Target, a DUF4406 domain-containing protein: MKCIYLSGPMTGLPHGNRPAFLEAAQSLRARGFRVINPAEYGSPEDDWYAAMRRDIRMLMDADAVVTLPGWERSRGARLEVYVACQLNMPVYTLTACLRAAEEDLAKAPAIQLSLEL

Starting nanobody binder, numbered sequentially: DVQLVESGGGLVQPGGSLRLSCVASGFTFSKYDMGWVRQAPGKGLEWVSDILTNGFIVYADSVKGRFAISRDNAKNTLYLQMNRLKPEDTAVYYCARHSQGPGDDVLDDIDIAGQGTQVTVSS

In silico complex, binder last:
Amino acid sequence: MKCIYLSGPMTGLPHGNRPAFLEAAQSLRARGFRVINPAEYGSPEDDWYAAMRRDIRMLMDADAVVTLPGWERSRGARLEVYVACQLNMPVYTLTACLRAAEEDLAKAPAIQLSLEL
Amino acid sequence: DVQLVESGGGLVQPGGSLRLSCVASGFTFSKYDMGWVRQAPGKGLEWVSDILTNGFIVYADSVKGRFAISRDNAKNTLYLQMNRLKPEDTAVYYCARHSQGPGDDVLDDIDIAGQGTQVTVSS
């Protein structure tokens, strides 16, 4: 069973974007995935740096990353996606992952990063 | 005194191409994440693309596959190649420098922007 880490924007959105994370987690779990959802953790007192360190620890336990809409504008999600790509972990959009529910996730299109060397 | 000076805008037909340039001065260009934002008539700012100091490049969904951001740190210059332009790309395009603050939404961490360059896509 694949373990998926959810990555997406939280800070500055209504309710920390928690409803979108919970809905995505529920949808993926219903399809048999084990989901690490960072929105289910944390303290109201955590600063951004502390939350990111906790989240990176949880990311290391996953097999793949699934991104929520808007991740491209999120500094935190960008960092998580960058780390995943540098560690050769596949990254998928939520749409692609949910669409692959009738097929093997390995066949779903993955996000390709551009790096300037 | 920090400056960002955009150039390369103009009037093009749908399907056309433009290349924007942004020359930076007054700061160590290579140490900052840089990007492009745009503002269409009567609209708020829209994030377009960023290129990070580690080389990571990200695009808004509306421009993926059509626009290409790049930078030349030796020339203190940021570029945006815009291909297959559409009328909805009509906007003033701003070169933007990002702060290194703790904010998560990158639009909120723009600390300096240029004067902008007008891009008009019309038949």

All structures and outcomes here are computed predictions, untested by experiment.

## Step 1: N54S

Problem: Binder Asn54 rests against target Tyr82. How does N54S affect recognition?

Solution: Predicted recognition is essentially the same. The smaller serine still reaches Tyr82. The starting design remains the parent, the best so far, on which edits are made.

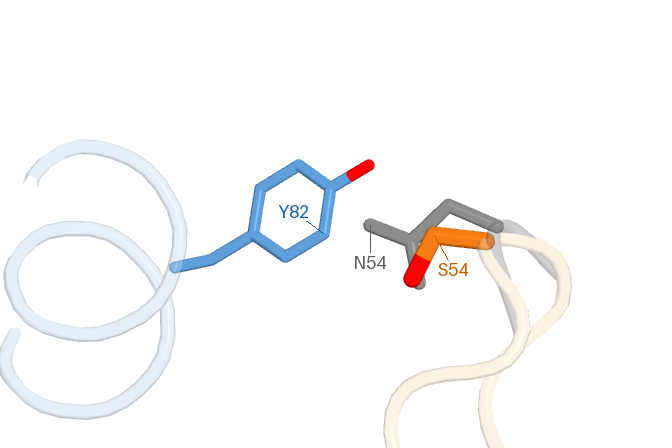
N54S beside target Tyr82, with the old side chain gray, the new one orange and the target blue. Only one of the repeated predictions is pictured each time, with dashes for its possible hydrogen bonds; only those that persist from model to model count as bonds in the text.

## Step 2: L107E

Problem: Binder Leu107 lies against target Arg73. Should I worry about L107E?

Solution: Yes, binding is predicted to worsen greatly, so the parent stays. The binder cannot be placed reliably, leaving no contacts to explain why.

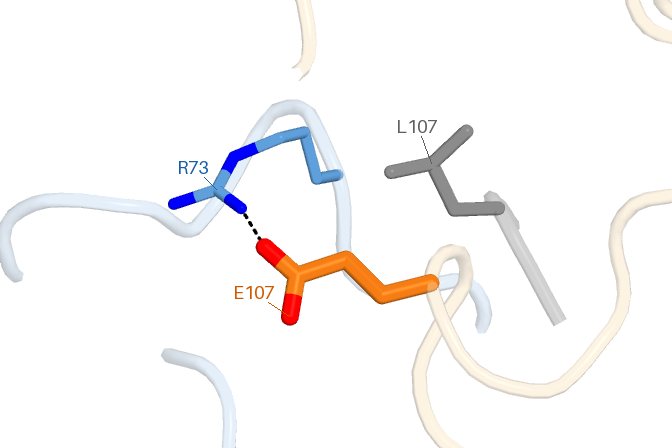
L107E beside target Arg73.

## Step 3: D50Y

Problem: Binder Asp50 packs against target Arg78 in a salt bridge. Would you keep D50Y or drop it?

Solution: Drop it; predicted binding suffers badly. No dependable pose emerges, plausibly because bulky, neutral tyrosine breaks the charge pair and crowds the arginine.

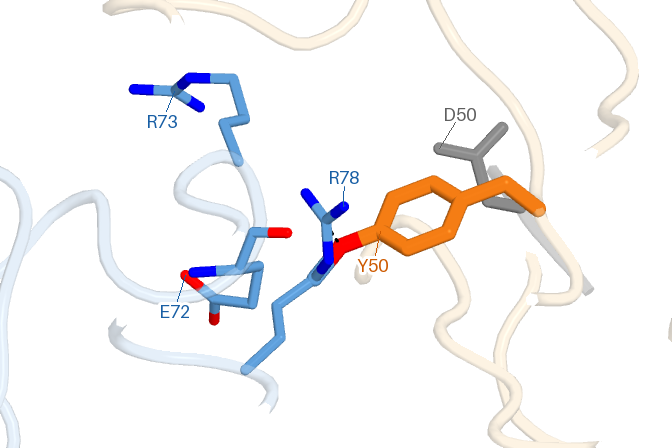
D50Y with target Glu72, Arg73 and Arg78.

## Step 4: I57L

Problem: Binder Ile57 touches target Ser114, and their backbones hydrogen-bond. Does I57L give better affinity than the parent has?

Solution: No, predicted affinity is about equal, and the parent stays. Leucine keeps these contacts and also reaches target Leu115. The backbone pairing may matter more than side-chain shape.

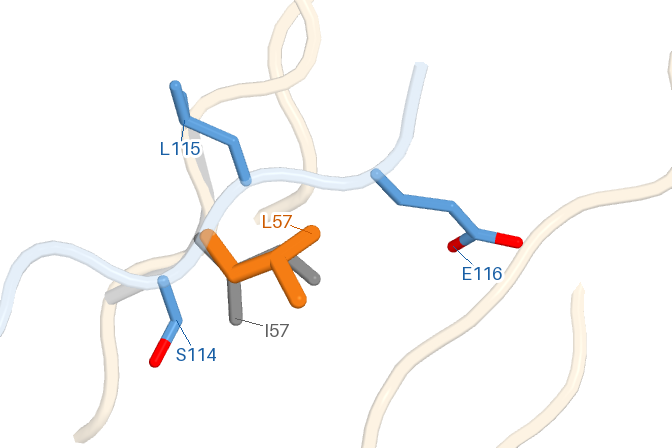
I57L with target Ser114, Leu115 and Glu116.

## Step 5: G55W

Problem: Binder Gly55 shares a backbone hydrogen bond with target Glu116. Does G55W leave the target bound more firmly?

Solution: No, about as firmly in the model, so the parent stays. Tryptophan loses the bond and only grazes target Ser114 and Leu115, suggesting the bond is dispensable.

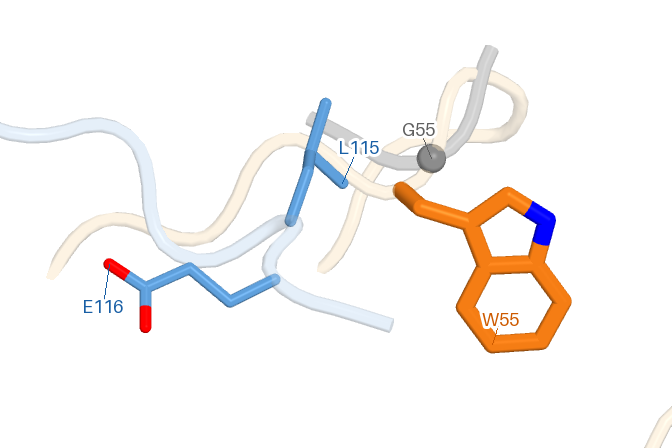
G55W with target Leu115 and Glu116.

## Step 6: F56M

Problem: Binder Phe56 sits among target Trp71, Arg78, Tyr82 and Leu113. If I order F56M, should I expect better or worse binding?

Solution: Better; predicted binding improves, and this becomes the parent. Methionine touches the same residues, and its flexible chain may fit this largely hydrophobic patch better than a rigid ring. Binder Leu52 gains contact with target Arg78, while binder Asp104 loses a hydrogen bond to target Arg75's backbone.

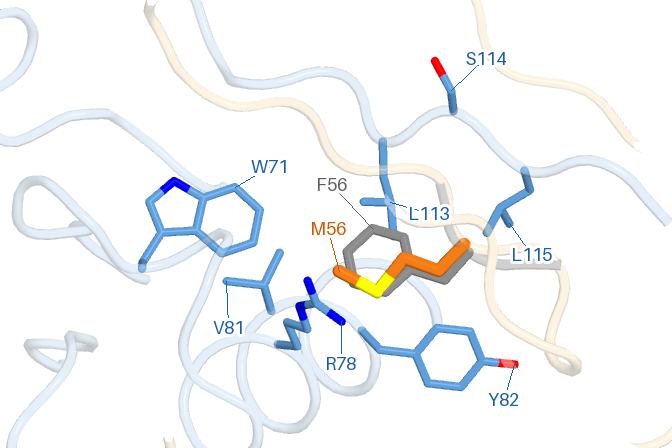
F56M with target Trp71, Arg78, Val81, Tyr82 and Leu113.

## Step 7: Y59K and V106Q

Problem: Binder Tyr59 grazes target Glu72. Binder Val106 packs against target Arg73 and Arg78, bonding backbone to backbone with Arg73. What do Y59K and V106Q do to recognition?

Solution: Predicted recognition suffers greatly, and the parent stays. Lys59 still grazes Glu72, but Gln106 loses valine's contacts and merely brushes target Gly12. Binder Gly103 and Asp104 also lose contacts. Polar glutamine may dislodge this loop, though neither edit is tested alone.

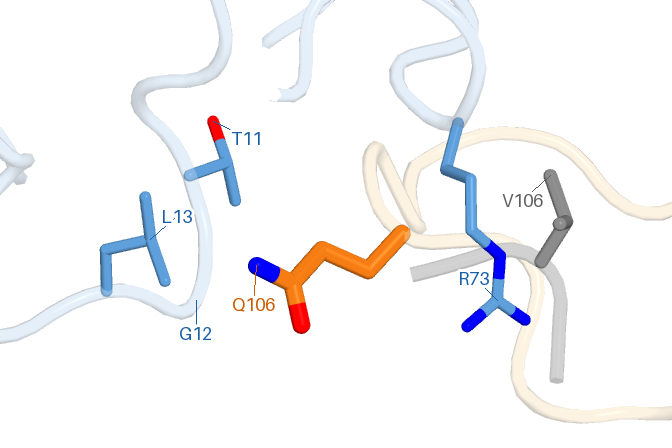
V106Q with target Thr11, Gly12, Leu13 and Arg73, the old binder overlaid on the new pose.

## Step 8: I57L

Problem: In the Met56 parent, binder Ile57 still touches target Ser114 and pairs with its backbone. Should I worry about I57L here?

Solution: No, it seems to leave predicted binding alone, and the parent stays. Leucine preserves these contacts, probably explaining the tie. Binder Asp104 regains its bond to target Arg75's backbone without evident benefit.

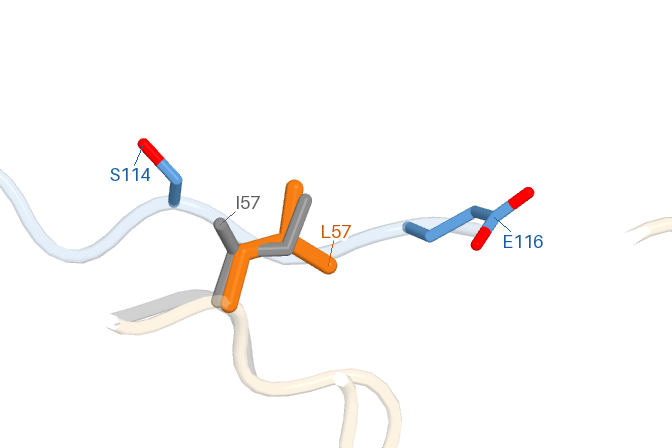
I57L with target Ser114 and Glu116.

## Step 9: V58I and D109Y

Problem: Binder Val58 touches target Trp71 and Glu72, and binder Asp109 forms a salt bridge with target Arg75. Would you keep V58I with D109Y?

Solution: Drop the pair; predicted binding suffers. Ile58 trades Trp71 for target Arg78, while Tyr109 lies against Arg75 and hydrogen-bonds to Arg78. Despite gains elsewhere, binder Leu52 and Pro102 lose contact with target Arg78 and Tyr49, respectively. Added bulk may shift the interface, but neither edit can be singled out.

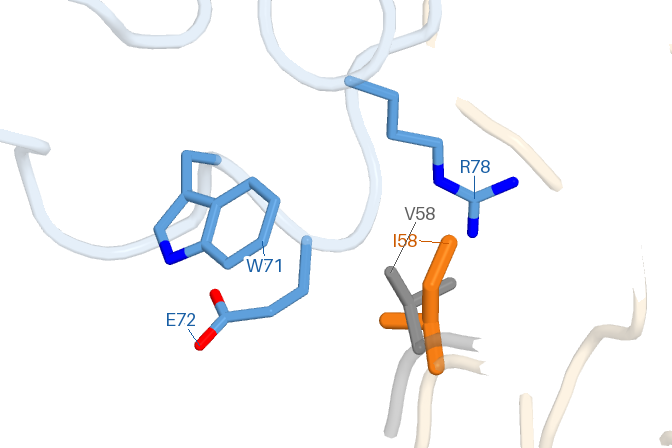
V58I with target Trp71, Glu72 and Arg78.

## Step 10: L107E

Problem: Binder Leu107 still contacts target Arg73. Does L107E give better affinity than the Met56 parent has?

Solution: No, predicted affinity is far poorer, and the parent stays. Glutamate touches Arg73 without forming a salt bridge. Binder Asp105 loses its bridge to that arginine, and binder Gly103 and Asp104 lose contacts too. Another negative charge may distort this already acidic loop.

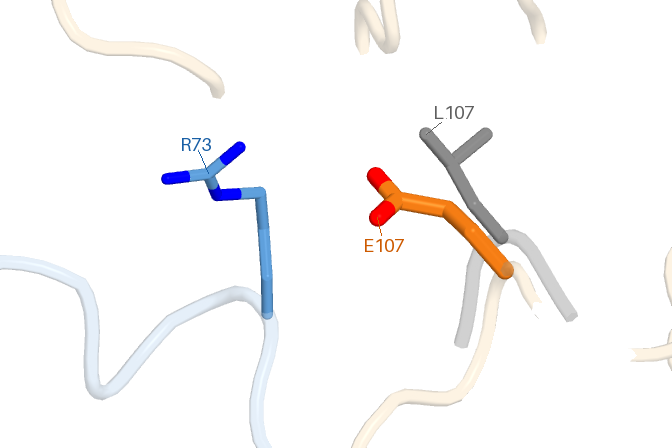
L107E beside target Arg73.

## Step 11: V106I

Problem: Binder Val106 pairs with target Arg73's backbone and rests against target Arg73 and Arg78. Does V106I hold the target more firmly?

Solution: No, less firmly in the model, so valine stays. Isoleucine makes the same contacts, which leaves the decline unexplained.

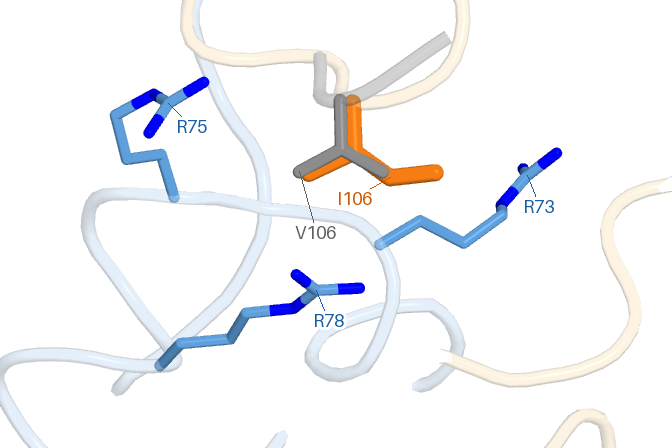
V106I with target Arg73, Arg75 and Arg78.

## Step 12: M56N

Problem: Binder Met56 contacts target Trp71, Arg78, Tyr82 and Leu113. I'm considering ordering M56N; does it bind better or worse than the parent?

Solution: Much worse; predicted binding drops, and methionine stays. Asparagine retains only Tyr82 and is probably too short and polar for this patch.

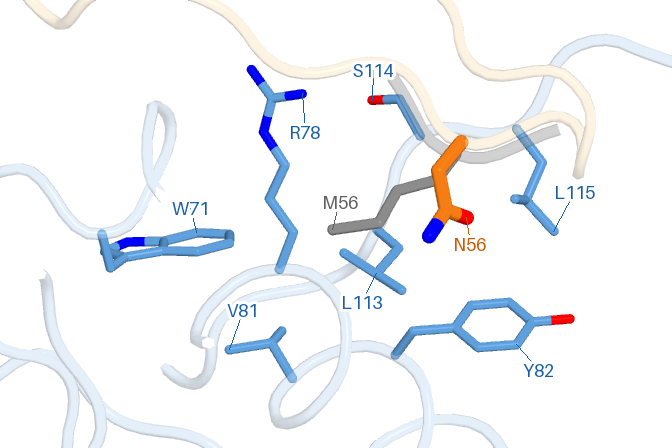
M56N with target Trp71, Arg78, Val81, Tyr82 and Leu113.

## Step 13: D109S

Problem: Binder Asp109 makes a salt bridge with target Arg75. Could you explain how D109S affects recognition?

Solution: Predicted recognition improves, making this the parent. Serine hardly reaches Arg75, so contacts do not explain the gain. Perhaps the bridge does not repay the cost of stripping water from aspartate.

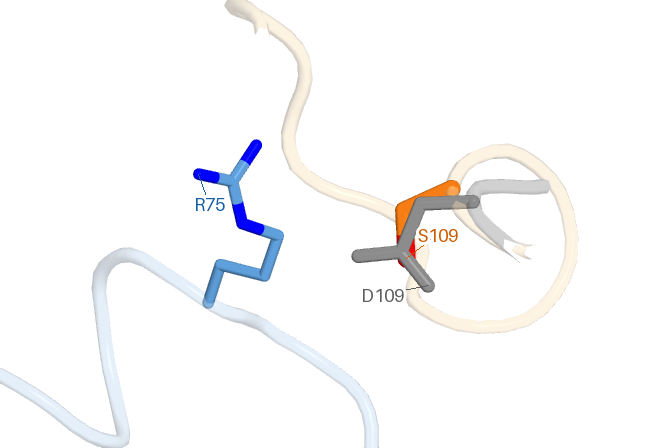
D109S beside target Arg75.

## Step 14: G103I and D105N

Problem: Binder Gly103's backbone hydrogen-bonds to target Arg75, and binder Asp105 now only skims target Thr11 and Arg73. Should I worry about G103I with D105N?

Solution: No, the pair is predicted to enhance binding and is carried forward. Ile103 keeps the bond, and Asn105 skims Arg73. Arg75 gains a salt bridge with binder Asp33 and a bond to binder Ser99's backbone. Binder Pro102 reaches target Trp48, although binder Val106 leaves target Arg78. The loop may settle more favorably, with each edit's share unknown.

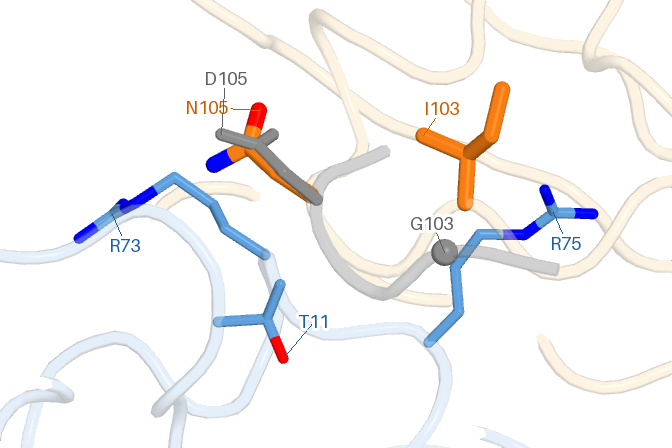
G103I and D105N with target Thr11, Arg73 and Arg75.

## Step 15: G55M

Problem: Binder Gly55 bonds backbone to backbone with target Glu116. Would you keep G55M or drop it?

Solution: Either way; predicted binding hardly shifts, so the parent stays. Methionine keeps the bond and leans on Glu116, while binder Leu52 loses target Arg78. As with tryptophan, there seems to be room but little to gain.

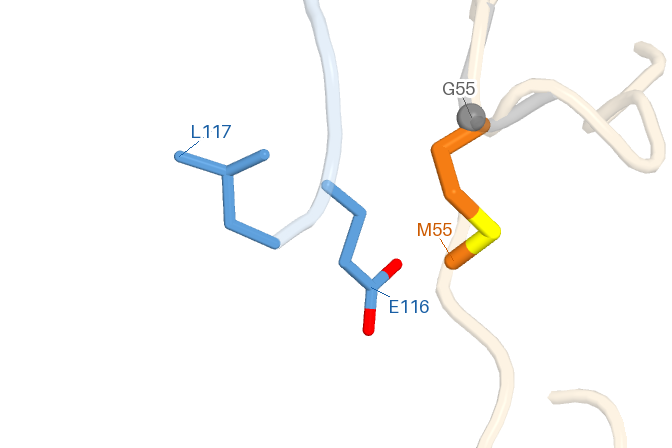
G55M with target Glu116 and Leu117.

## Step 16: L52K and D104N

Problem: Binder Leu52 touches target Arg78. Binder Asp104 nestles against target Thr11, Trp48 and Ser74, hydrogen-bonding to Trp48, Ser74 and the backbone of target Arg75 and Gly76. Do L52K and D104N give better affinity than the parent has?

Solution: No, predicted affinity is far poorer, and the parent stays. No reliable pose emerges. Lysine may repel Arg78, and asparagine may disrupt aspartate's hydrogen bonds, but their effects cannot be separated.

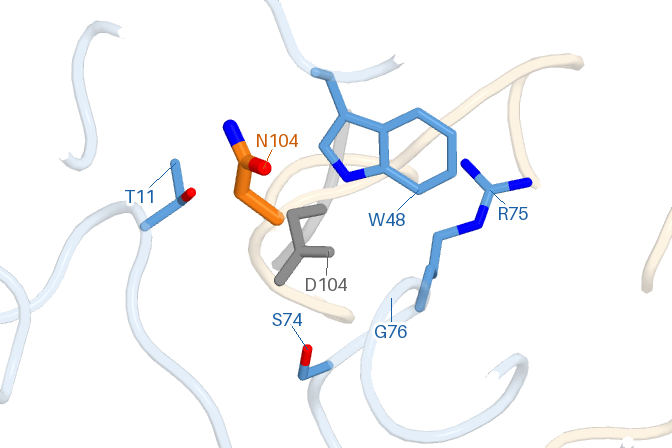
D104N overlaid on the parent's pose, with target Thr11, Trp48, Ser74, Arg75 and Gly76.

## What the predictions favor

The best design carries F56M, G103I, D105N and D109S, and is predicted to bind far better than the start, with a confidently modelled interface.

Its sequence: DVQLVESGGGLVQPGGSLRLSCVASGFTFSKYDMGWVRQAPGKGLEWVSDILTNGMIVYADSVKGRFAISRDNAKNTLYLQMNRLKPEDTAVYYCARHSQGPIDNVLDSIDIAGQGTQVTVSS

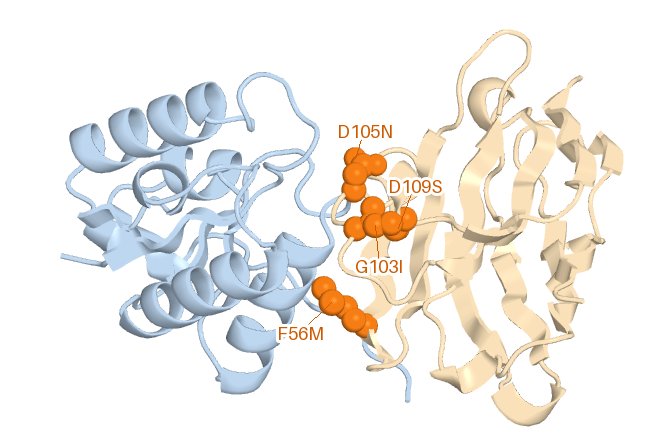
The final complex, with the target pale blue, the binder pale orange and the changed side chains as orange spheres.

The predictions favor a flexible hydrophobic side chain at binder position 56, against target Trp71, Arg78, Val81, Tyr82 and Leu113. Methionine outranks phenylalanine and far outranks asparagine. Neighboring binder positions 54, 55 and 57 tolerate the edits tried.

Around the target's arginine-rich stretch, they favor keeping binder Asp50 paired with target Arg78, compact Val106 and hydrophobic Leu107 against target Arg73, and probably Asp104 in its hydrogen-bond network. Small, neutral Ser109 is preferred to aspartate, and Ile103 with Asn105 helps as a pair.

They argue against tyrosine at binder position 50, a short polar residue at 56, larger residues at 106, and the pairs V58I with D109Y and L52K with D104N. A nearby target arginine is not reason enough for an acid: binder positions 107 and 109 both fare better in the models without one.